# Fitting an antibody to an HMA domain

How do you grip a surface that is oily and polar at once? On this HMA domain-containing protein from Neisseriaceae, the site spans a set of strands, where phenylalanine and isoleucine lie among amides and lysines, and a helix that mixes charged residues with alanines. A binder has to cover nonpolar surface while compensating any polar group it takes out of water.

The binder is an antibody Fv, with each chain numbered sequentially as shown rather than by an antibody scheme. All structures and binding outcomes here are computed, not measured.

The target: MSQSKMTITGLSNKADADKVAENTASVVGVKFVNVNYEQGFAIITHGDDFDAEAFKAAVNNLGFTAA

The starting design: VH: EVKLQESGAELVKPGASVKLSCKASGYTDDDFIIDWVKQRPGQGLEWIGNIFFEWGVANYNEKFKNKATLTVDTSSSTAYMQLSSLTSDDSAVYYCARDPFGYDDDDDEDSDFWGQGTSVTVSS VL: DIVMTQSQKFMSTSVGDRVSITCKASQNSRRRFSWYQQKPGKSPKPLIYWAYKRHTGVPDRFTGSRSGTDFTLTISNVQSEDLADYFCEQLRNQSYTFGAGTKLELK

Co-folded model of the target and the binder:
């Protein structure tokens, strides 16, 4: 079990953070997603099979930017 | 085997601050997450927030955002919670606990998932 | 915040009985749900997480189930050591909330 931190730009409020968490939960390897909209990042708790590029794509598809 | 040891009971005056500690021993991974929970006498449980050891990043219940400050010292494997501007409503037992999303299938049954609690009493 | 309602504050039972403790969420929390046991003067002890999964060392007589926003902890063949307070917790969207608790007592 590991954790990764990703910068997410474009988050304005809790609703944006909730949207990211909800729409990234099904990405391969994701166990849990904590989104801090005030500081603009996500902490992802995941397994070894985590698909980080799929995670970033899911965030980008919502209109935010993941790095 | 993970053990959670909380600091001792506190008797403090209104308006003061107190810093509670939770030492996590036996933990070898950087993905440790500690939750803090309040329980007033004879009442239920309130989630205060959590903190990620690896990143030093805290998340707060909005109710406690101006009351509690969560920090970690990774070199001592210790999480801290500072409570500020204490009032009688802050008198409670405060628990540290491992976040359920940080549970490992390989955790043994002798590991601590909740600390023993720290009693804080605010009196004039 | 999701409100967790445990409508039964107290439940009376006898050793050997089957008891079900319920918790209702005000909104869908999916499977992000836990059950805890707390005995007087002790810290809470995890029983069930992710709505269904028994924590390490928890006896098989404890089971979790869900129907929509209704969550149930079932204790079959109640033992005297099962007499305690039971709390549910939801863990959705980084805003965790607990139910008020249900105290399991002997008749």
């Amino acid at each position: 079990m590991s954790q990764s931190k990703m910068t997410i730009t474009g988050l304005s409020n809790k609703a944006d953070a909730d949207k990211v968490a909800e729409n990234t939960a099904s990405v391969v390897g994701v166990k849990f997603v904590n989104v801090n909209y005030e500081q603009g990042f996500a902490i992802i708790t995941h397994g070894d099979d985590f698909d980080a590029e799929a995670f970033k794509a899911a965030v980008n598809n919502l209109g935010f930017t993941a790095a | 085997e993970v053990k959670l040891q909380e600091s001792g009971a506190e008797l403090v005056k209104p308006g003061a601050s107190v810093k509670l500690s939770c030492k996590a021993s036996g933990y070898t991974d950087d993905d440790f997450i500690i939750d803090w929970v309040k329980q007033r006498p004879g009442q239920g449980l309130e989630w205060i927030g959590n903190i990620f050891f690896e990143w030093g990043v805290a998340n707060y219940n909005e109710k406690f955002k101006n009351k509690a400050t969560l920090t970690v010292d990774t070199s001592s494997s210790t999480a801290y919670m500072q409570l500020s501007s204490l009032t009688s409503d802050d008198s409670a037992v405060y628990y540290c606990a491992r976040d359920p999303f940080g549970y490992d299938d390989d955790d043994d049954e002798d590991s601590d998932f909740w600390g023993q609690g720290t009693s804080v009493t605010v009196s004039s | 915040d999701i409100v967790m309602t445990q409508s039964q504050k107290f439940m009376s039972t006898s050793v050997g009985d089957r008891v079900s403790i319920t918790c209702k969420a005000s909104q869908n929390s999916r499977r992000r749900f836990s059950w805890y046991q707390q005995k007087p003067g002790k810290s809470p002890k995890p029983l069930i997480y992710w709505a269904y999964k028994r924590h390490t060392g928890v006896p098989d007589r404890f089971t979790g189930s869900r129907s929509g926003t209704d969550f149930t902890l079932t204790i079959s063949n109640v033992q005297s050591e099962d007499l305690a307070d039971y709390f549910c917790e939801q863990l959705r969207n980084q805003s965790y909330t607990f139910g008020a608790g249900t105290k399991l007592e002997l008749k």

In the starting model, the heavy-chain loops lie against the strands, while the light-chain loops reach both strands and helix. Each variant is compared with the parent sequence, meaning the best design up to that point.

1. Heavy-chain F101, in CDR-H3, rests against target F32. Is predicted binding gained or reduced with F101M? Neither; it's essentially unchanged, and the parent sequence stays. Methionine meets the same target ring, which suggests that this contact does not require an aromatic partner.

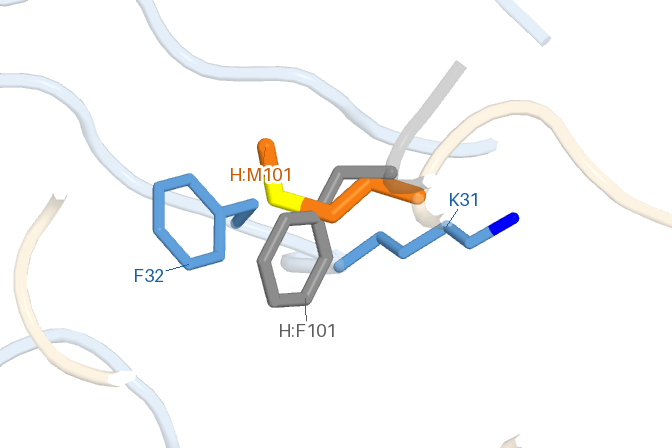
Heavy-chain F101M beside target K31 and F32, with the old side chain in gray, the new one in orange and target residues in blue. Only one of the repeated predictions is pictured each time, with dashes for its possible hydrogen bonds; the text counts only contacts that most of the models share.

2. Heavy-chain W55, in CDR-H2, covers target S4, K5 and I43. Does W55F rate as positive, negative or null for predicted affinity? Null, most likely, so the edit is not kept. Phenylalanine reaches the same three residues plus target Q3. A single ring appears to be enough for this patch.

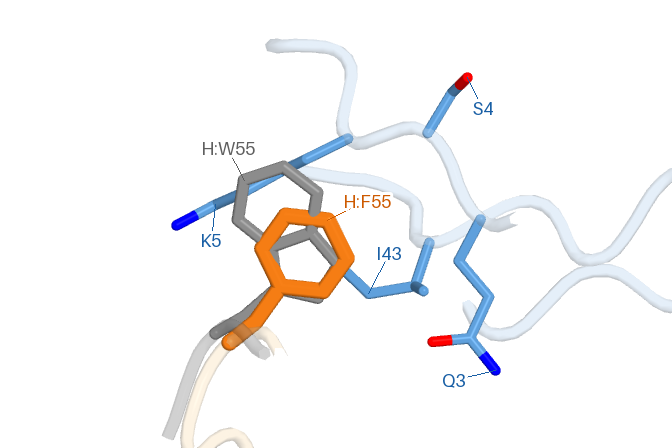
Heavy-chain W55F with target Q3, S4, K5 and I43.

3. Heavy-chain A58, also in CDR-H2, has no lasting contact with the target. Can you tell whether the A58S variant loses or gains affinity relative to the parent sequence? The prediction is neither gain nor loss, and alanine stays. Serine does not engage the target either, so its hydroxyl presumably has little to offer.

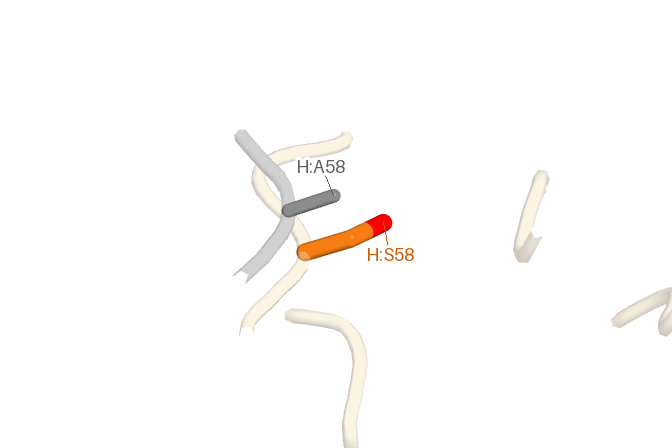
Heavy-chain A58S, with no target residue near enough to be drawn.

4. Light-chain R92, in CDR-L3, forms a salt bridge with E22 on the target helix. Is predicted binding gained or reduced with R92F? Gained, and this variant becomes the parent sequence. The ring lies across target D18, A21 and E22. Next door, light-chain N93 picks up hydrogen bonds to target D18 and N34 and a contact with A21, while light-chain Q94 leaves target N34. Despite its charges, this stretch of helix may act as a nonpolar shelf, built from the alanine and the carbon atoms of the two acids.

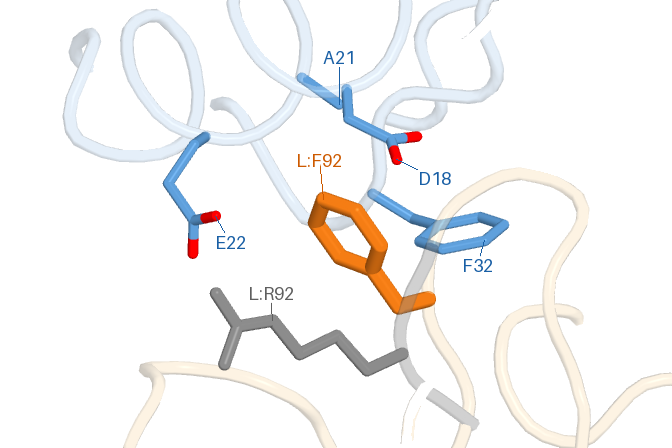
Light-chain R92F with target D18, A21, E22 and F32.

5. Heavy-chain F52, in CDR-H2, touches target Q3, N34 and I43. Would you rate F52Y as positive, negative or null for modelled affinity? Positive, most likely, and the edit is carried forward. Tyrosine retains only the I43 contact, and the surrounding hydrogen bonds change hands: target Q3 trades the backbone of heavy-chain D31 for that of heavy-chain F101, and target N34 trades light-chain N93 for Q94. A hydroxyl may suit these polar neighbours, but the contacts do not clearly explain the gain.

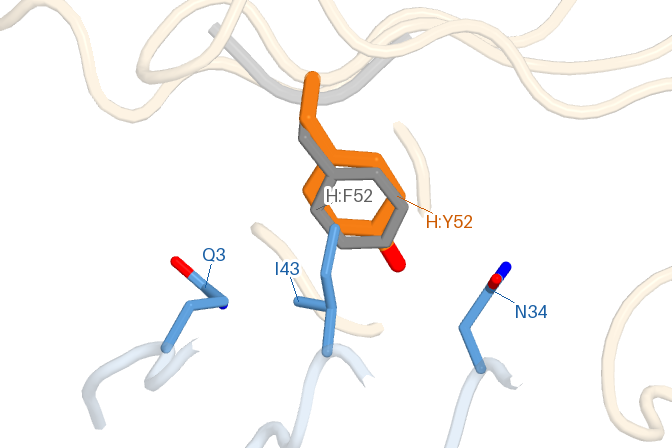
Heavy-chain F52Y with target Q3, N34 and I43.

6. Heavy-chain F101 now leans on target F32 and hydrogen-bonds through its backbone to target Q3. Does the F101I variant lose or gain affinity against the parent sequence? It is predicted to gain, and isoleucine is kept. The F32 contact survives, while target Q3 bonds to heavy-chain D31 again and touches heavy-chain Y52. Heavy-chain N59 gains a hydrogen bond to target N34 as light-chain Q94 loses its bonds to target N34 and V35. A compact, branched side chain may let the heavy-chain loops settle better on the strands.

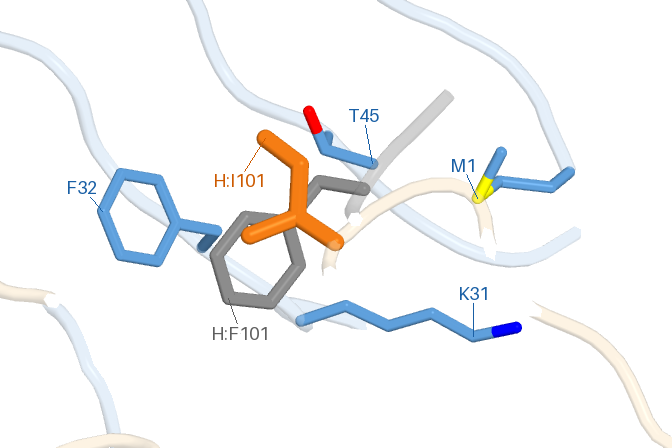
Heavy-chain F101I with target M1, K31, F32 and T45.

7. Light-chain F92 spans target D18, A21 and E22, two of them acidic. Is computed binding gained or reduced with F92K? Reduced, so phenylalanine stays. Lysine only grazes target E22 and F32, and light-chain N93 loses its hydrogen bonds to target N34 and V35. With both arginine and lysine behind phenylalanine, covering the helix seems to matter more here than complementing its charge.

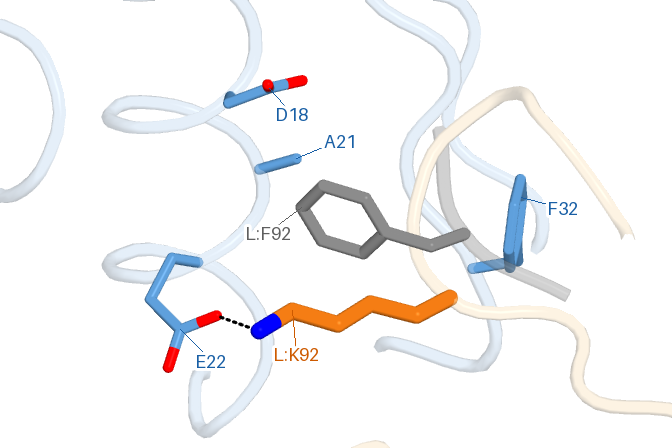
Light-chain F92K with target D18, A21, E22 and F32.

8. Heavy-chain I101 sits against target F32. Is I101M positive, negative or null for predicted affinity? Negative, most likely, and the parent sequence stands. Methionine still touches F32, and light-chain Q94 regains its hydrogen bonds, but those from heavy-chain D31 to target Q3 and from heavy-chain N59 to target N34 disappear. All three residues tried here reach the same ring, so isoleucine's advantage probably lies in how its shape positions the neighbouring loops.

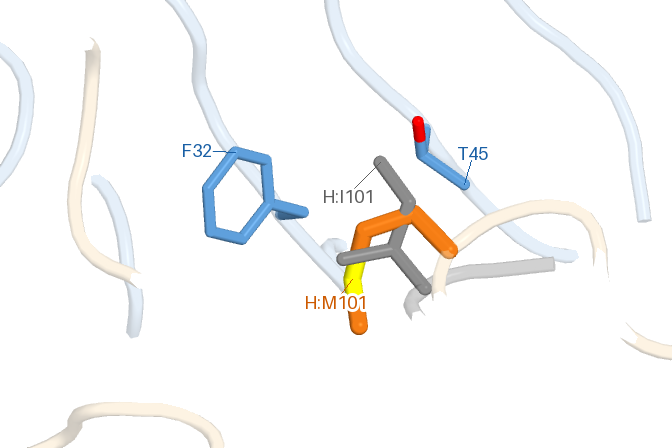
Heavy-chain I101M with target F32 and T45.

9. Light-chain F92W puts a larger ring where phenylalanine meets target D18, A21 and E22. Would you say this variant loses or gains affinity? It loses predicted affinity and is set aside. Tryptophan hydrogen-bonds to D18 and still covers A21 and E22, but light-chain N93 loses touch with target A21. The extra bulk may crowd that neighbour, at a cost the new bond does not repay.

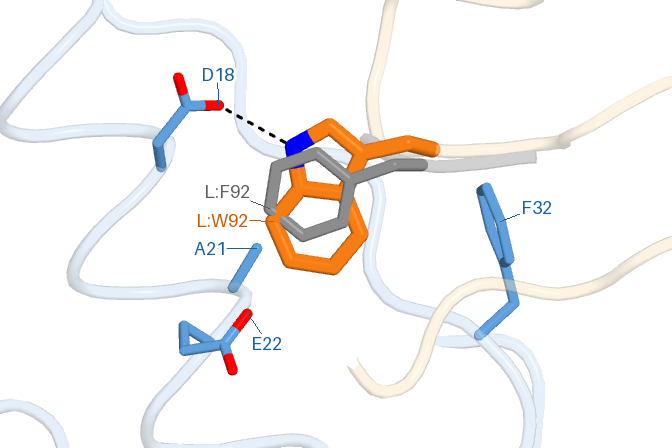
Light-chain F92W with target D18, A21, E22 and F32.

10. Heavy-chain D31, in CDR-H1, touches target Q3 and bonds to it through its own backbone. Heavy-chain W55 covers target Q3, S4, K5 and I43, and light-chain R31, in CDR-L1, forms a salt bridge with target E22. Is predicted binding gained or reduced with heavy-chain D31S and W55F plus light-chain R31L? Gained, and all three enter the parent sequence. Serine preserves both interactions with Q3, and phenylalanine gives up only S4. Leucine makes no stable contact, but light-chain R30 now lies against target E22 and A25, with its backbone bonded to E22. That repositioning may help, though no single edit can be credited, and W55F alone makes little difference in variant 2.

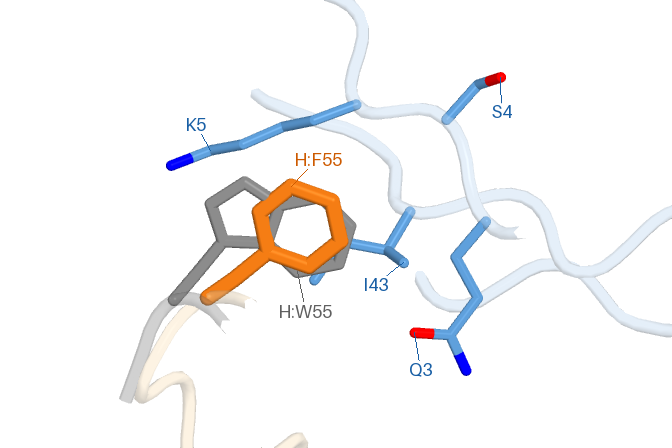
Heavy-chain W55F with target Q3, S4, K5 and I43.

11. Light-chain N93, in CDR-L3, hydrogen-bonds to target D18, N34 and V35, and nestles against A21 and V35. How would you rate N93S for modelled affinity: positive, negative or null? Null, most likely, so asparagine remains. Serine holds only the bond to the V35 backbone, while heavy-chain Y52 gains one to target N34. The lost bonds may be worth little overall, since water can satisfy the same groups.

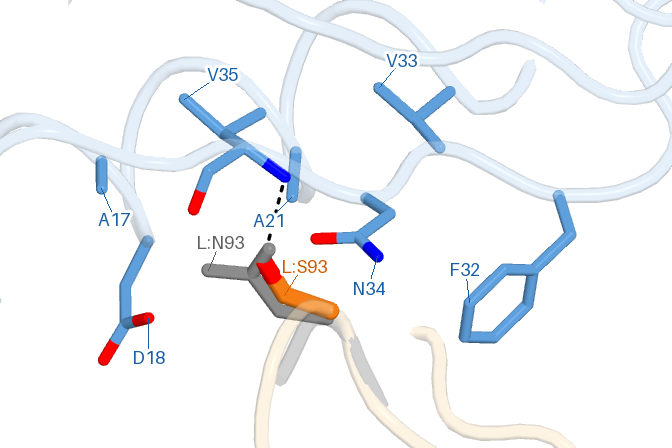
Light-chain N93S with target A17, D18, A21 and F32 through V35.

12. Heavy-chain F32, in CDR-H1, has no persistent target contact. Light-chain S29, in CDR-L1, brushes target E22, and light-chain L91, in CDR-L3, presses on the target's own F32. Does a variant with heavy-chain F32L and light-chain S29K and L91K lose or gain affinity? It is predicted to lose, and none of the edits is kept. The new leucine also stays off the target, light-chain K29 lies against target E22, and light-chain K91 still meets target F32. Charge beside that ring could be costly, but this variant cannot separate the three edits.

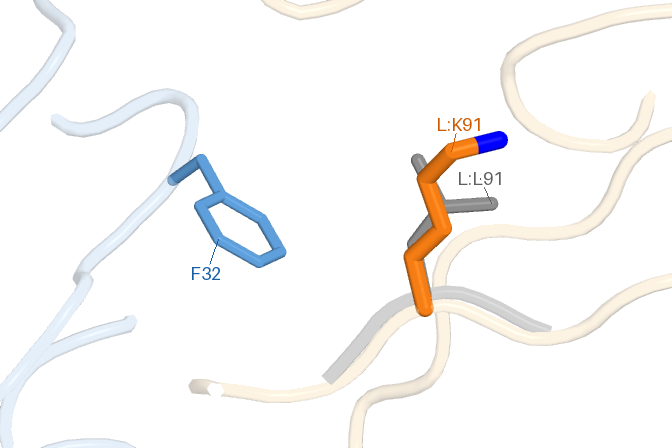
Light-chain L91K with target F32.

13. Light-chain L91K now comes alone, replacing the leucine on target F32. Is predicted binding gained or reduced? Reduced, so leucine stays. Lysine keeps the ring contact, but light-chain W50 and Q94 lose their packing against target K31 and V35, respectively, and light-chain N93 loses its bond to target N34. New contacts, including a salt bridge from heavy-chain K65 to target E38, do not compensate. This edit is enough to do harm, probably by putting a charge into a nonpolar cluster.

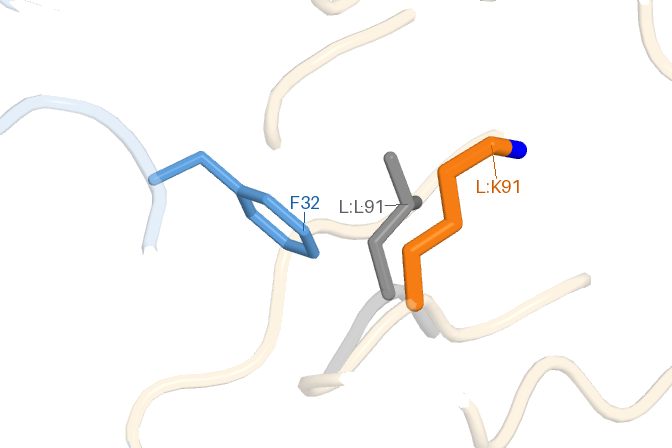
Light-chain L91K as a single edit, beside target F32.

14. Heavy-chain I33, in CDR-H1, skims target Q3. Light-chain N93 links target D18 and A21 with N34 and V35, and light-chain Q94 rests on target V35. Taken together, are heavy-chain I33V and light-chain N93S and Q94S positive, negative or null for computed affinity? Null, most likely, and the parent sequence holds. Valine still skims Q3, light-chain S93 bonds to the V35 backbone, and light-chain S94 only just reaches N34 and V35. Heavy-chain S31 loses its bond to target Q3. The trimmed atoms seem to contribute little, although opposing effects could cancel.

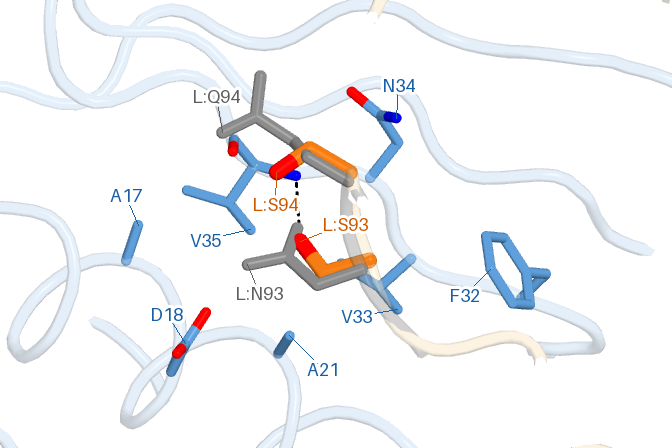
Light-chain N93S and Q94S with target A17, D18, A21 and F32 through V35.

15. Light-chain S29 makes only glancing contact with target E22. Can you tell whether S29K alone loses or gains affinity relative to the parent sequence? Neither gain nor loss is predicted, and serine stays. Lysine lies against E22 without forming a salt bridge, so merely placing opposite charges close together appears to earn little.

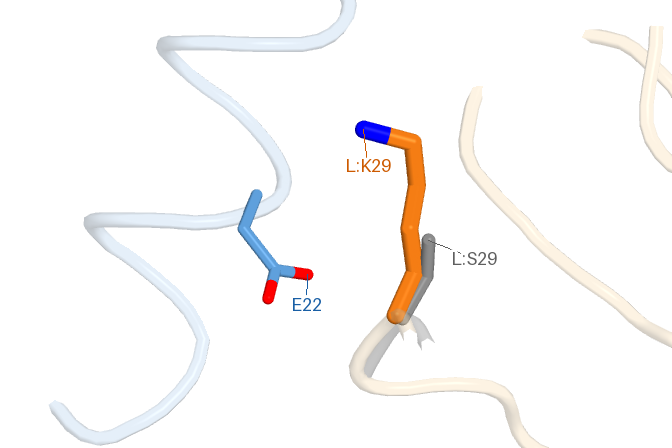
Light-chain S29K with target E22.

16. Light-chain Q94, in CDR-L3, leans on target V35. Is modelled binding gained or reduced with Q94S alone? Neither; it's about the same, and the edit is not kept. Serine makes only faint contact with target K14, N34 and V35. As in variant 14, the longer side chain looks dispensable.

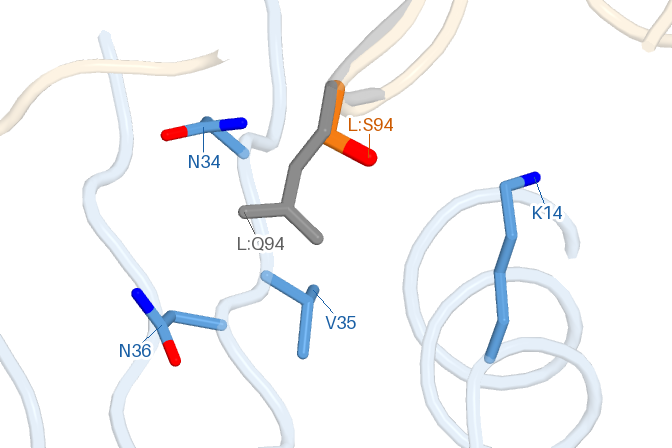
Light-chain Q94S with target K14, N34, V35 and N36.

The best design overall is variant 10, which carries heavy-chain D31S, F52Y, W55F and F101I with light-chain R31L and R92F. It is predicted to bind far better than the starting design, and its interface is modelled with confidence.

Its sequence: VH: EVKLQESGAELVKPGASVKLSCKASGYTDDSFIIDWVKQRPGQGLEWIGNIYFEFGVANYNEKFKNKATLTVDTSSSTAYMQLSSLTSDDSAVYYCARDPIGYDDDDDEDSDFWGQGTSVTVSS VL: DIVMTQSQKFMSTSVGDRVSITCKASQNSRLRFSWYQQKPGKSPKPLIYWAYKRHTGVPDRFTGSRSGTDFTLTISNVQSEDLADYFCEQLFNQSYTFGAGTKLELK

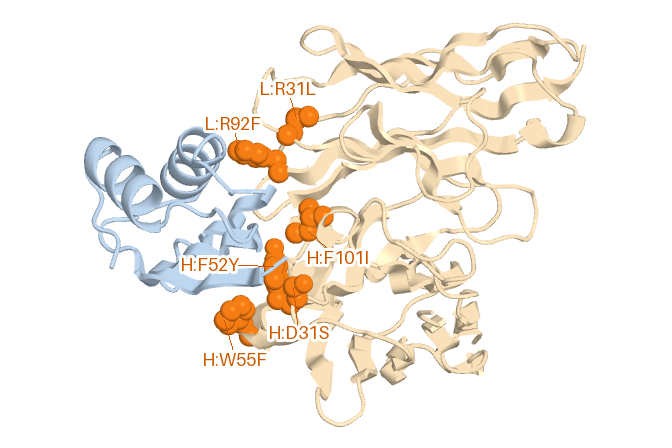
The whole final complex, with the target in pale blue, the binder in pale orange and side chains that differ from the start as orange spheres.

What does this target want from a binder? The predictions favor an uncharged cluster around target F32, supplied by heavy-chain I101 and light-chain L91 and Y96. Branched isoleucine does better at heavy-chain 101 than phenylalanine or methionine. On the helix, they favor phenylalanine at light-chain 92, laid over target D18, A21 and E22. Around target Q3 and I43, they favor tyrosine over phenylalanine at heavy-chain 52 and accept either phenylalanine or tryptophan at heavy-chain 55.

Polar contacts look more negotiable. Light-chain 93 and 94 both tolerate serine, and light-chain 29 takes lysine without benefit. The predictions argue against lysine at light-chain 91, and against either a positive charge or the bulk of tryptophan at light-chain 92. At that position, even with acidic residues close by, a ring of suitable size is expected to be worth more than a salt bridge.